Side-chain changes at a nanobody interface with a DUF551 protein

The target was a DUF551 domain-containing protein from Pasteurellaceae, possibly one domain of it: MESPELVEHNGWIKCTDKLPTLRPTGSSTWVLLWGLEEETDNEETMFQGFMFKGGIFYSESGKCHQVTHWQPLPSPPVTK

The starting binder was a nanobody (VHH): QVQLQESGGGLVQAGGSLRLSCAASGRNIFGMIRGWFRQAPGKEREFVAAIIHLDGDTKYVDSVKGRFTISRDNSKNTVYLEMNSLKPEDTAVYYCGAVDIVRGEADDPGDYSYWGQGTQVTVSS

The target's site comprised Phe50, Phe52 and Tyr58 on strands, and loops bearing Arg23, Pro24, Thr25, Ser27, Ser28, Thr29, Trp30, Lys53, Ser59, Glu60 and Gly62. Numbering is sequential along each chain and follows no antibody scheme. All structures and binding outcomes were computed, and none was measured at the bench. Each variant was built on and compared with the best design so far, called the working design.

The first variant was p.Ile33Phe/p.Ile101Asp. Binder Ile33, in CDR1, lay against target Thr25. Ile101, in CDR3, touched target Thr25, Ser27, Phe50 and Phe52, and its backbone hydrogen-bonded to Arg23. In the model, the pair appeared to compromise binding severely. No reliable pose emerged. A carboxylate beside aromatic rings may have been costly, as may the added bulk at position 33.

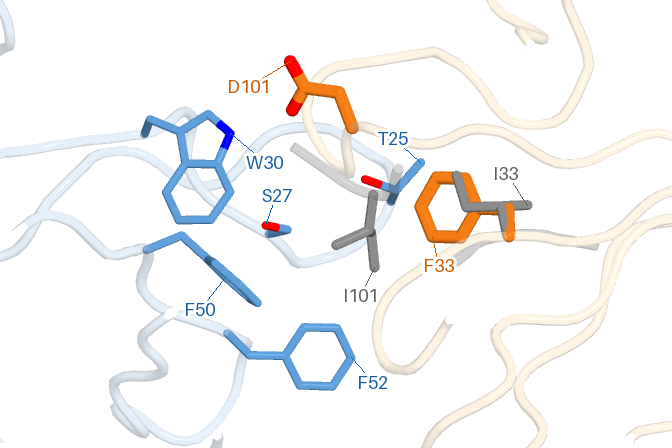
The p.Ile33Phe/p.Ile101Asp variant laid onto the earlier pose near target Thr25, Phe50 and Phe52, with old side chains gray, new ones orange and target residues blue. Dashes in these pictures mark polar contacts in a single prediction; a bond that most other predictions lack is treated as absent in the text.

In p.Ile101Val/p.Val102Ala, Ile101 changed along with its neighbor Val102, which rested on target Thr29, Trp30 and Phe50. The binder was predicted to rank far above the starting design, and this became the working design. Ala102 kept all those partners. Val101 gave up packing on Thr25 and Phe52 but added a backbone hydrogen bond to Thr25. Binder Asp100 gained a hydrogen bond to target Trp30, while binder Phe30 and Asp55 gained packing on Glu60 and Lys53, respectively. Smaller nonpolar side chains probably let the loop settle better, though neither change was tested alone.

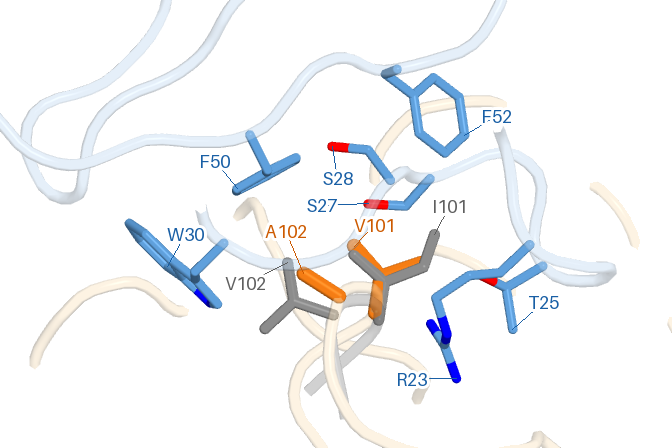
The p.Ile101Val/p.Val102Ala changes near target Thr25, Trp30 and Phe50.

Next came p.Gly104Glu/p.Glu105Tyr in CDR3. Both original residues engaged target Arg23, Gly104 through a backbone hydrogen bond and Glu105 through a salt bridge. The predicted grip loosened greatly, and the binder could not be placed with confidence. Moving the acid along the loop may have broken the charge pairing, or the turn may have needed glycine's flexibility.

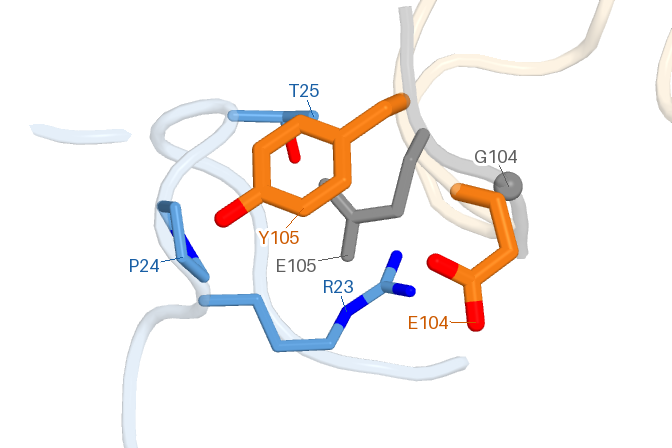
The p.Gly104Glu/p.Glu105Tyr changes near target Arg23 and Pro24.

The change p.Gly31Ile concerned a CDR1 glycine that had no consistent contact with the target. By the calculation, it appeared to boost binding, and it joined the working design. Ile31 packed against target Trp30 and Phe50, so its branched hydrocarbon likely covered aromatic surface that glycine could not reach.

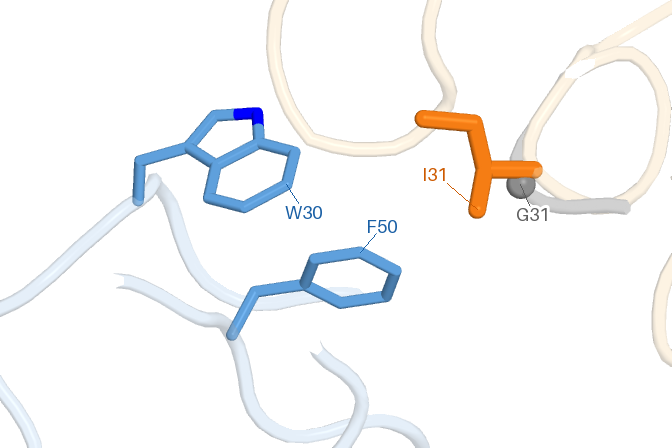
The p.Gly31Ile change beside target Trp30 and Phe50.

In p.Asp100Lys/p.Ala102Pro, binder Asp100 had touched and hydrogen-bonded to target Trp30, and Ala102 had rested on Thr29, Trp30 and Phe50. The binder was expected to rank far below the working design. With no dependable pose, the blame could not be divided between the charge reversal and the stiffer backbone.

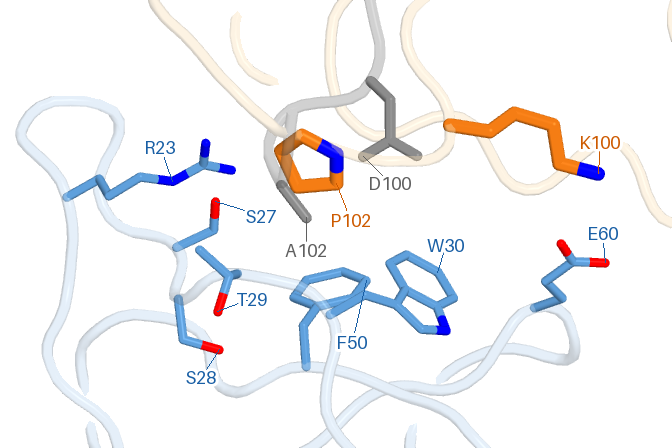
The p.Asp100Lys/p.Ala102Pro changes near target Thr29, Trp30 and Phe50.

The variant p.Ala102Pro replaced only that alanine against target Thr29, Trp30 and Phe50. Its modelled grip weakened sharply, again without a trustworthy pose. Proline restricts backbone angles and lacks an amide hydrogen, so it may have distorted the loop.

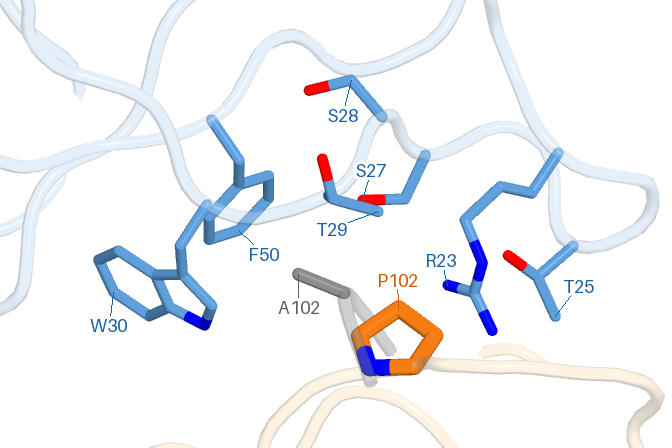
The p.Ala102Pro variant laid onto the earlier pose near target Thr29, Trp30 and Phe50.

In p.Ala102Pro/p.Arg103Glu, the same change accompanied one at binder Arg103, whose backbone hydrogen-bonded to target Arg23. In the prediction, the pair appeared to impair binding heavily. Pro102 touched Trp30 and Phe50 and made a backbone hydrogen bond to Ser27, while Glu103 kept the Arg23 bond and touched Thr29. In CDR1, binder Phe30 and Met32 reached target Phe50, but Phe30 left Gly62 and Ile31 lost both its partners. Proline could thus be accommodated, but apparently in a less favorable arrangement.

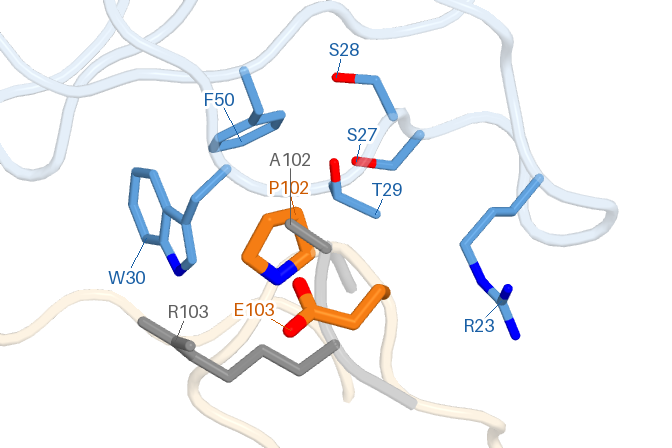
The p.Ala102Pro/p.Arg103Glu changes near target Arg23, Ser27 and Trp30.

The variant p.Arg103Tyr/p.Gly104Asp altered two residues whose backbones bonded to target Arg23. It was computed to rank well beneath the working design. Tyr103 kept its bond and touched target Trp30, but Asp104 only grazed Arg23 and Thr25. Binder Val101 lost both backbone hydrogen bonds, and Ile33 left Thr25. Replacing the glycine may have reshaped the loop, although the tyrosine could have contributed.

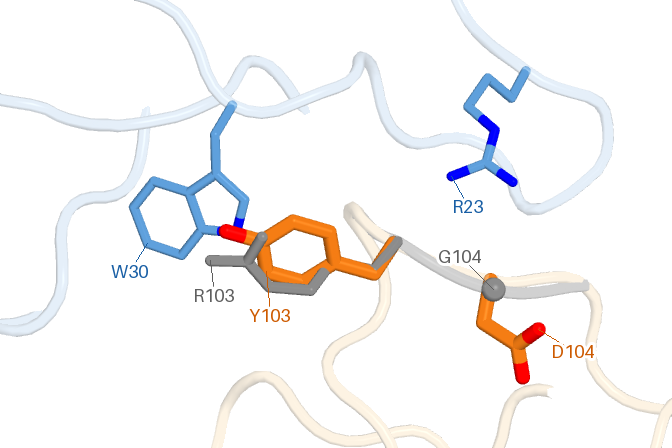
The p.Arg103Tyr/p.Gly104Asp changes near target Arg23 and Trp30.

In CDR2, p.Asp55Ile replaced an aspartate that touched target Phe52 and Lys53 and formed a salt bridge with the lysine. The predicted grip slackened greatly. Ile55 retained only Phe52, while binder Leu54 lost that ring and binder Ile52 lost Thr25. The charge pair probably helped position the whole loop.

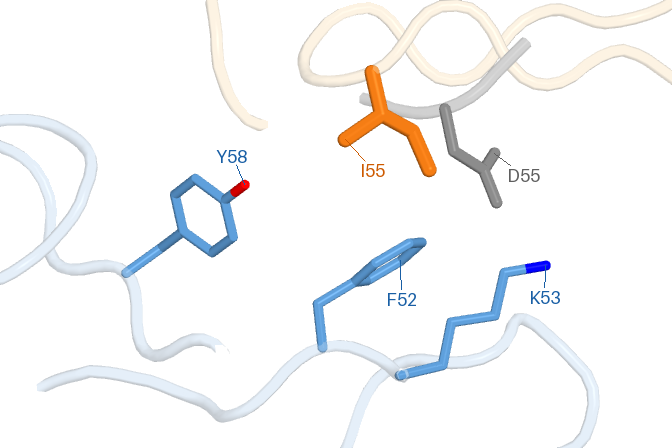
The p.Asp55Ile change beside target Phe52 and Lys53.

The change p.Ile33Tyr returned to the isoleucine lying against target Thr25. In the model, it appeared to reduce binding substantially. Tyr33 touched and hydrogen-bonded to Thr25, but binder Ile52 lost its packing there, Val101 lost its bond to that threonine, and Glu105 left Pro24. The ring likely crowded its neighbors, which would also fit the earlier phenylalanine variant.

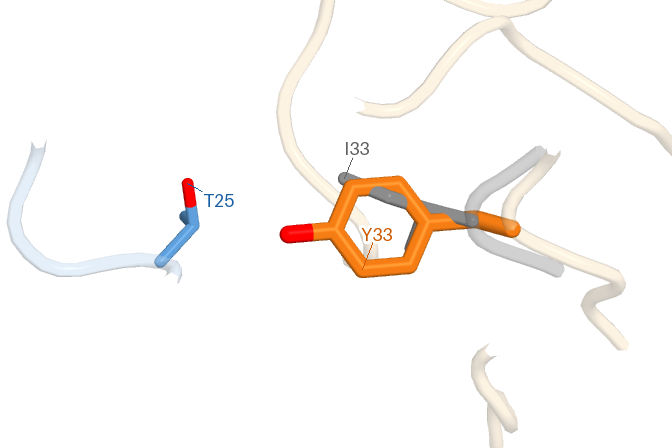
The p.Ile33Tyr change beside target Thr25.

In p.Phe30Leu/p.Leu54Asp, binder Phe30 had lain on target Glu60 and Gly62, and Leu54 on Phe50, Phe52 and Tyr58. The binder was predicted to fall far short of the working design and had no convincing pose. A charge among three aromatic rings was a plausible cause, though the change at position 30 was not isolated.

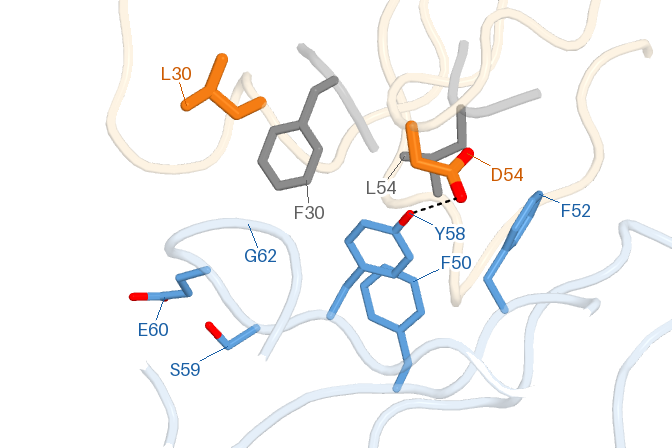
The p.Phe30Leu/p.Leu54Asp changes near target Phe50, Phe52, Tyr58 and Glu60.

The variant p.Arg103Trp/p.Gly104Glu revisited the pair whose backbones held target Arg23. Its computed grip loosened drastically, leaving the pose uncertain. Every replacement of Gly104 had fared badly, suggesting a need for glycine, but each was acidic and came with a second change.

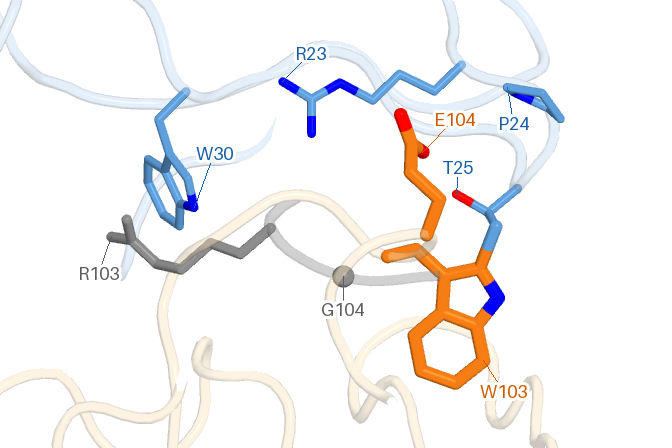
The p.Arg103Trp/p.Gly104Glu changes near target Arg23 and Trp30.

The change p.Leu54Arg addressed the leucine set among target Phe50, Phe52 and Tyr58. By the calculation, it appeared to undermine binding severely, and no credible pose resulted. Together with the aspartate variant, this suggested that the aromatic patch preferred hydrocarbon to either charge.

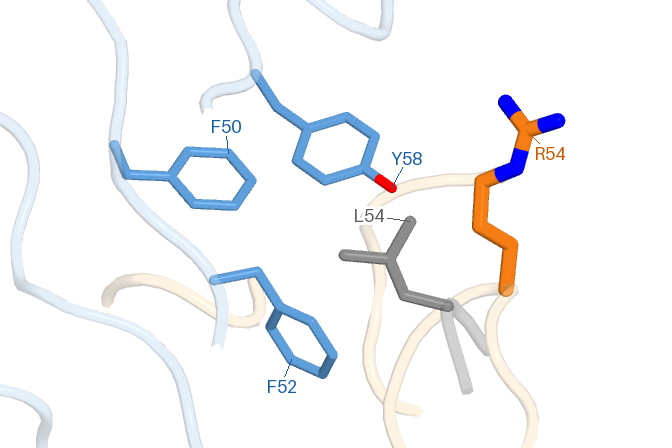
The p.Leu54Arg change beside target Phe50, Phe52 and Tyr58.

In p.Phe30Ala/p.Ile31Leu, binder Phe30 had touched target Glu60 and Gly62, and Ile31 had touched target Trp30 and Phe50. The binder was expected to rank below the working design. Leu31 kept both partners and added Tyr58, whereas Ala30 made no lasting contact. Losing the phenyl ring probably outweighed any gain from leucine.

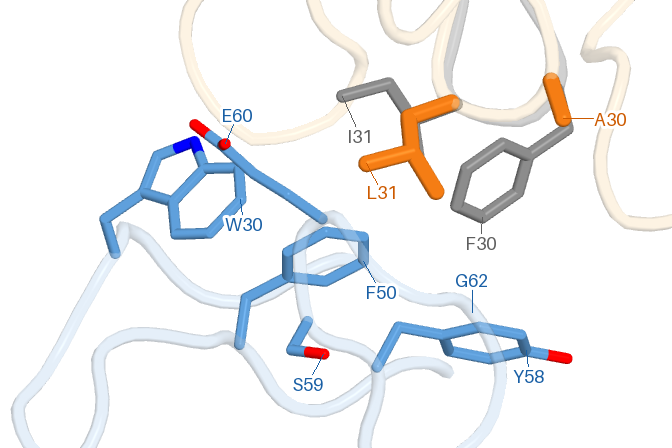
The p.Phe30Ala/p.Ile31Leu changes near target Trp30, Phe50, Tyr58 and Glu60.

The variant p.Asp100Lys changed only the aspartate hydrogen-bonded to target Trp30. The modelled grip became much looser, with no well-defined pose. Lysine cannot accept a hydrogen bond from an indole NH as a carboxylate can, which may explain the result.

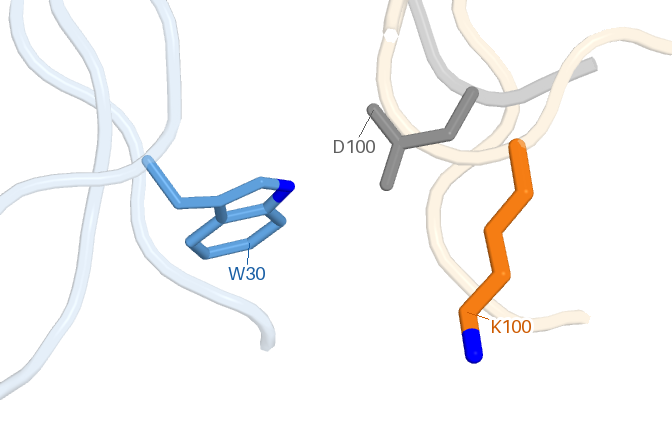
The p.Asp100Lys variant laid onto the earlier pose beside target Trp30.

In p.Ile52Glu/p.Arg103Gln, binder Ile52 had packed on target Thr25 and Phe52, and the Arg103 backbone had bonded to Arg23. In the prediction, the pair appeared to compromise binding greatly. Glu52 kept only Thr25, Gln103 merely brushed Arg23 and Trp30, and binder Glu105 left Pro24. Either the lost aromatic packing or a shift in CDR3 could have been responsible.

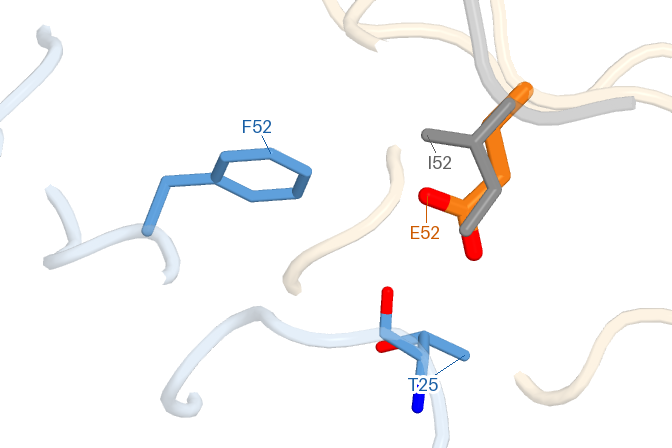
The p.Ile52Glu change beside target Thr25 and Phe52.

The best design overall carried p.Gly31Ile/p.Ile101Val/p.Val102Ala and was predicted to bind far better than the start, with moderate confidence in its interface.

Its sequence was: QVQLQESGGGLVQAGGSLRLSCAASGRNIFIMIRGWFRQAPGKEREFVAAIIHLDGDTKYVDSVKGRFTISRDNSKNTVYLEMNSLKPEDTAVYYCGAVDVARGEADDPGDYSYWGQGTQVTVSS

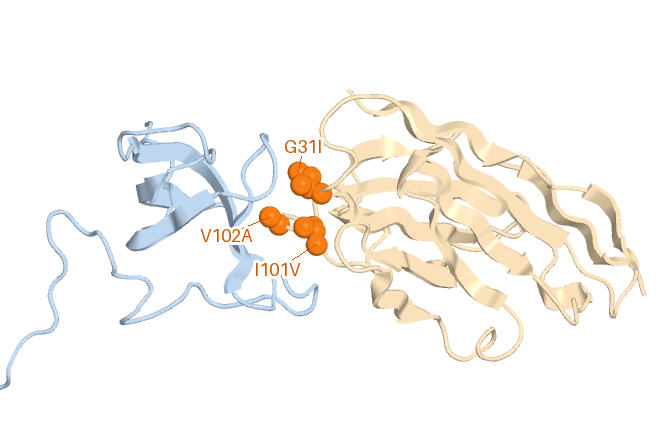
The final complex, with the target pale blue, the binder pale orange and side chains differing from the start as orange spheres.

The predictions favored nonpolar cover for the target's aromatic residues: binder Ile31 on Trp30 and Phe50, Leu54 among Phe50, Phe52 and Tyr58, and compact Val101 and Ala102 against Phe50. Binder Ile33 and Ile52 suited target Thr25, and Phe30 suited Glu60 and Gly62. Around this core, the preferred design placed binder acids at polar partners, with Asp100 at Trp30, Asp55 and Asp57 at Lys53, and Glu105 at Arg23, while the backbone of Val101, Arg103 and Gly104 also held Arg23. The predictions argued against charge at binder position 54, a large ring at 33, proline at 102 and removal of the acids at 55 and 100. Less certainly, since only paired changes tested them, they also disfavored acids at 52, 101 and 104, a smaller side chain at 30, and replacement of Arg103 or Glu105.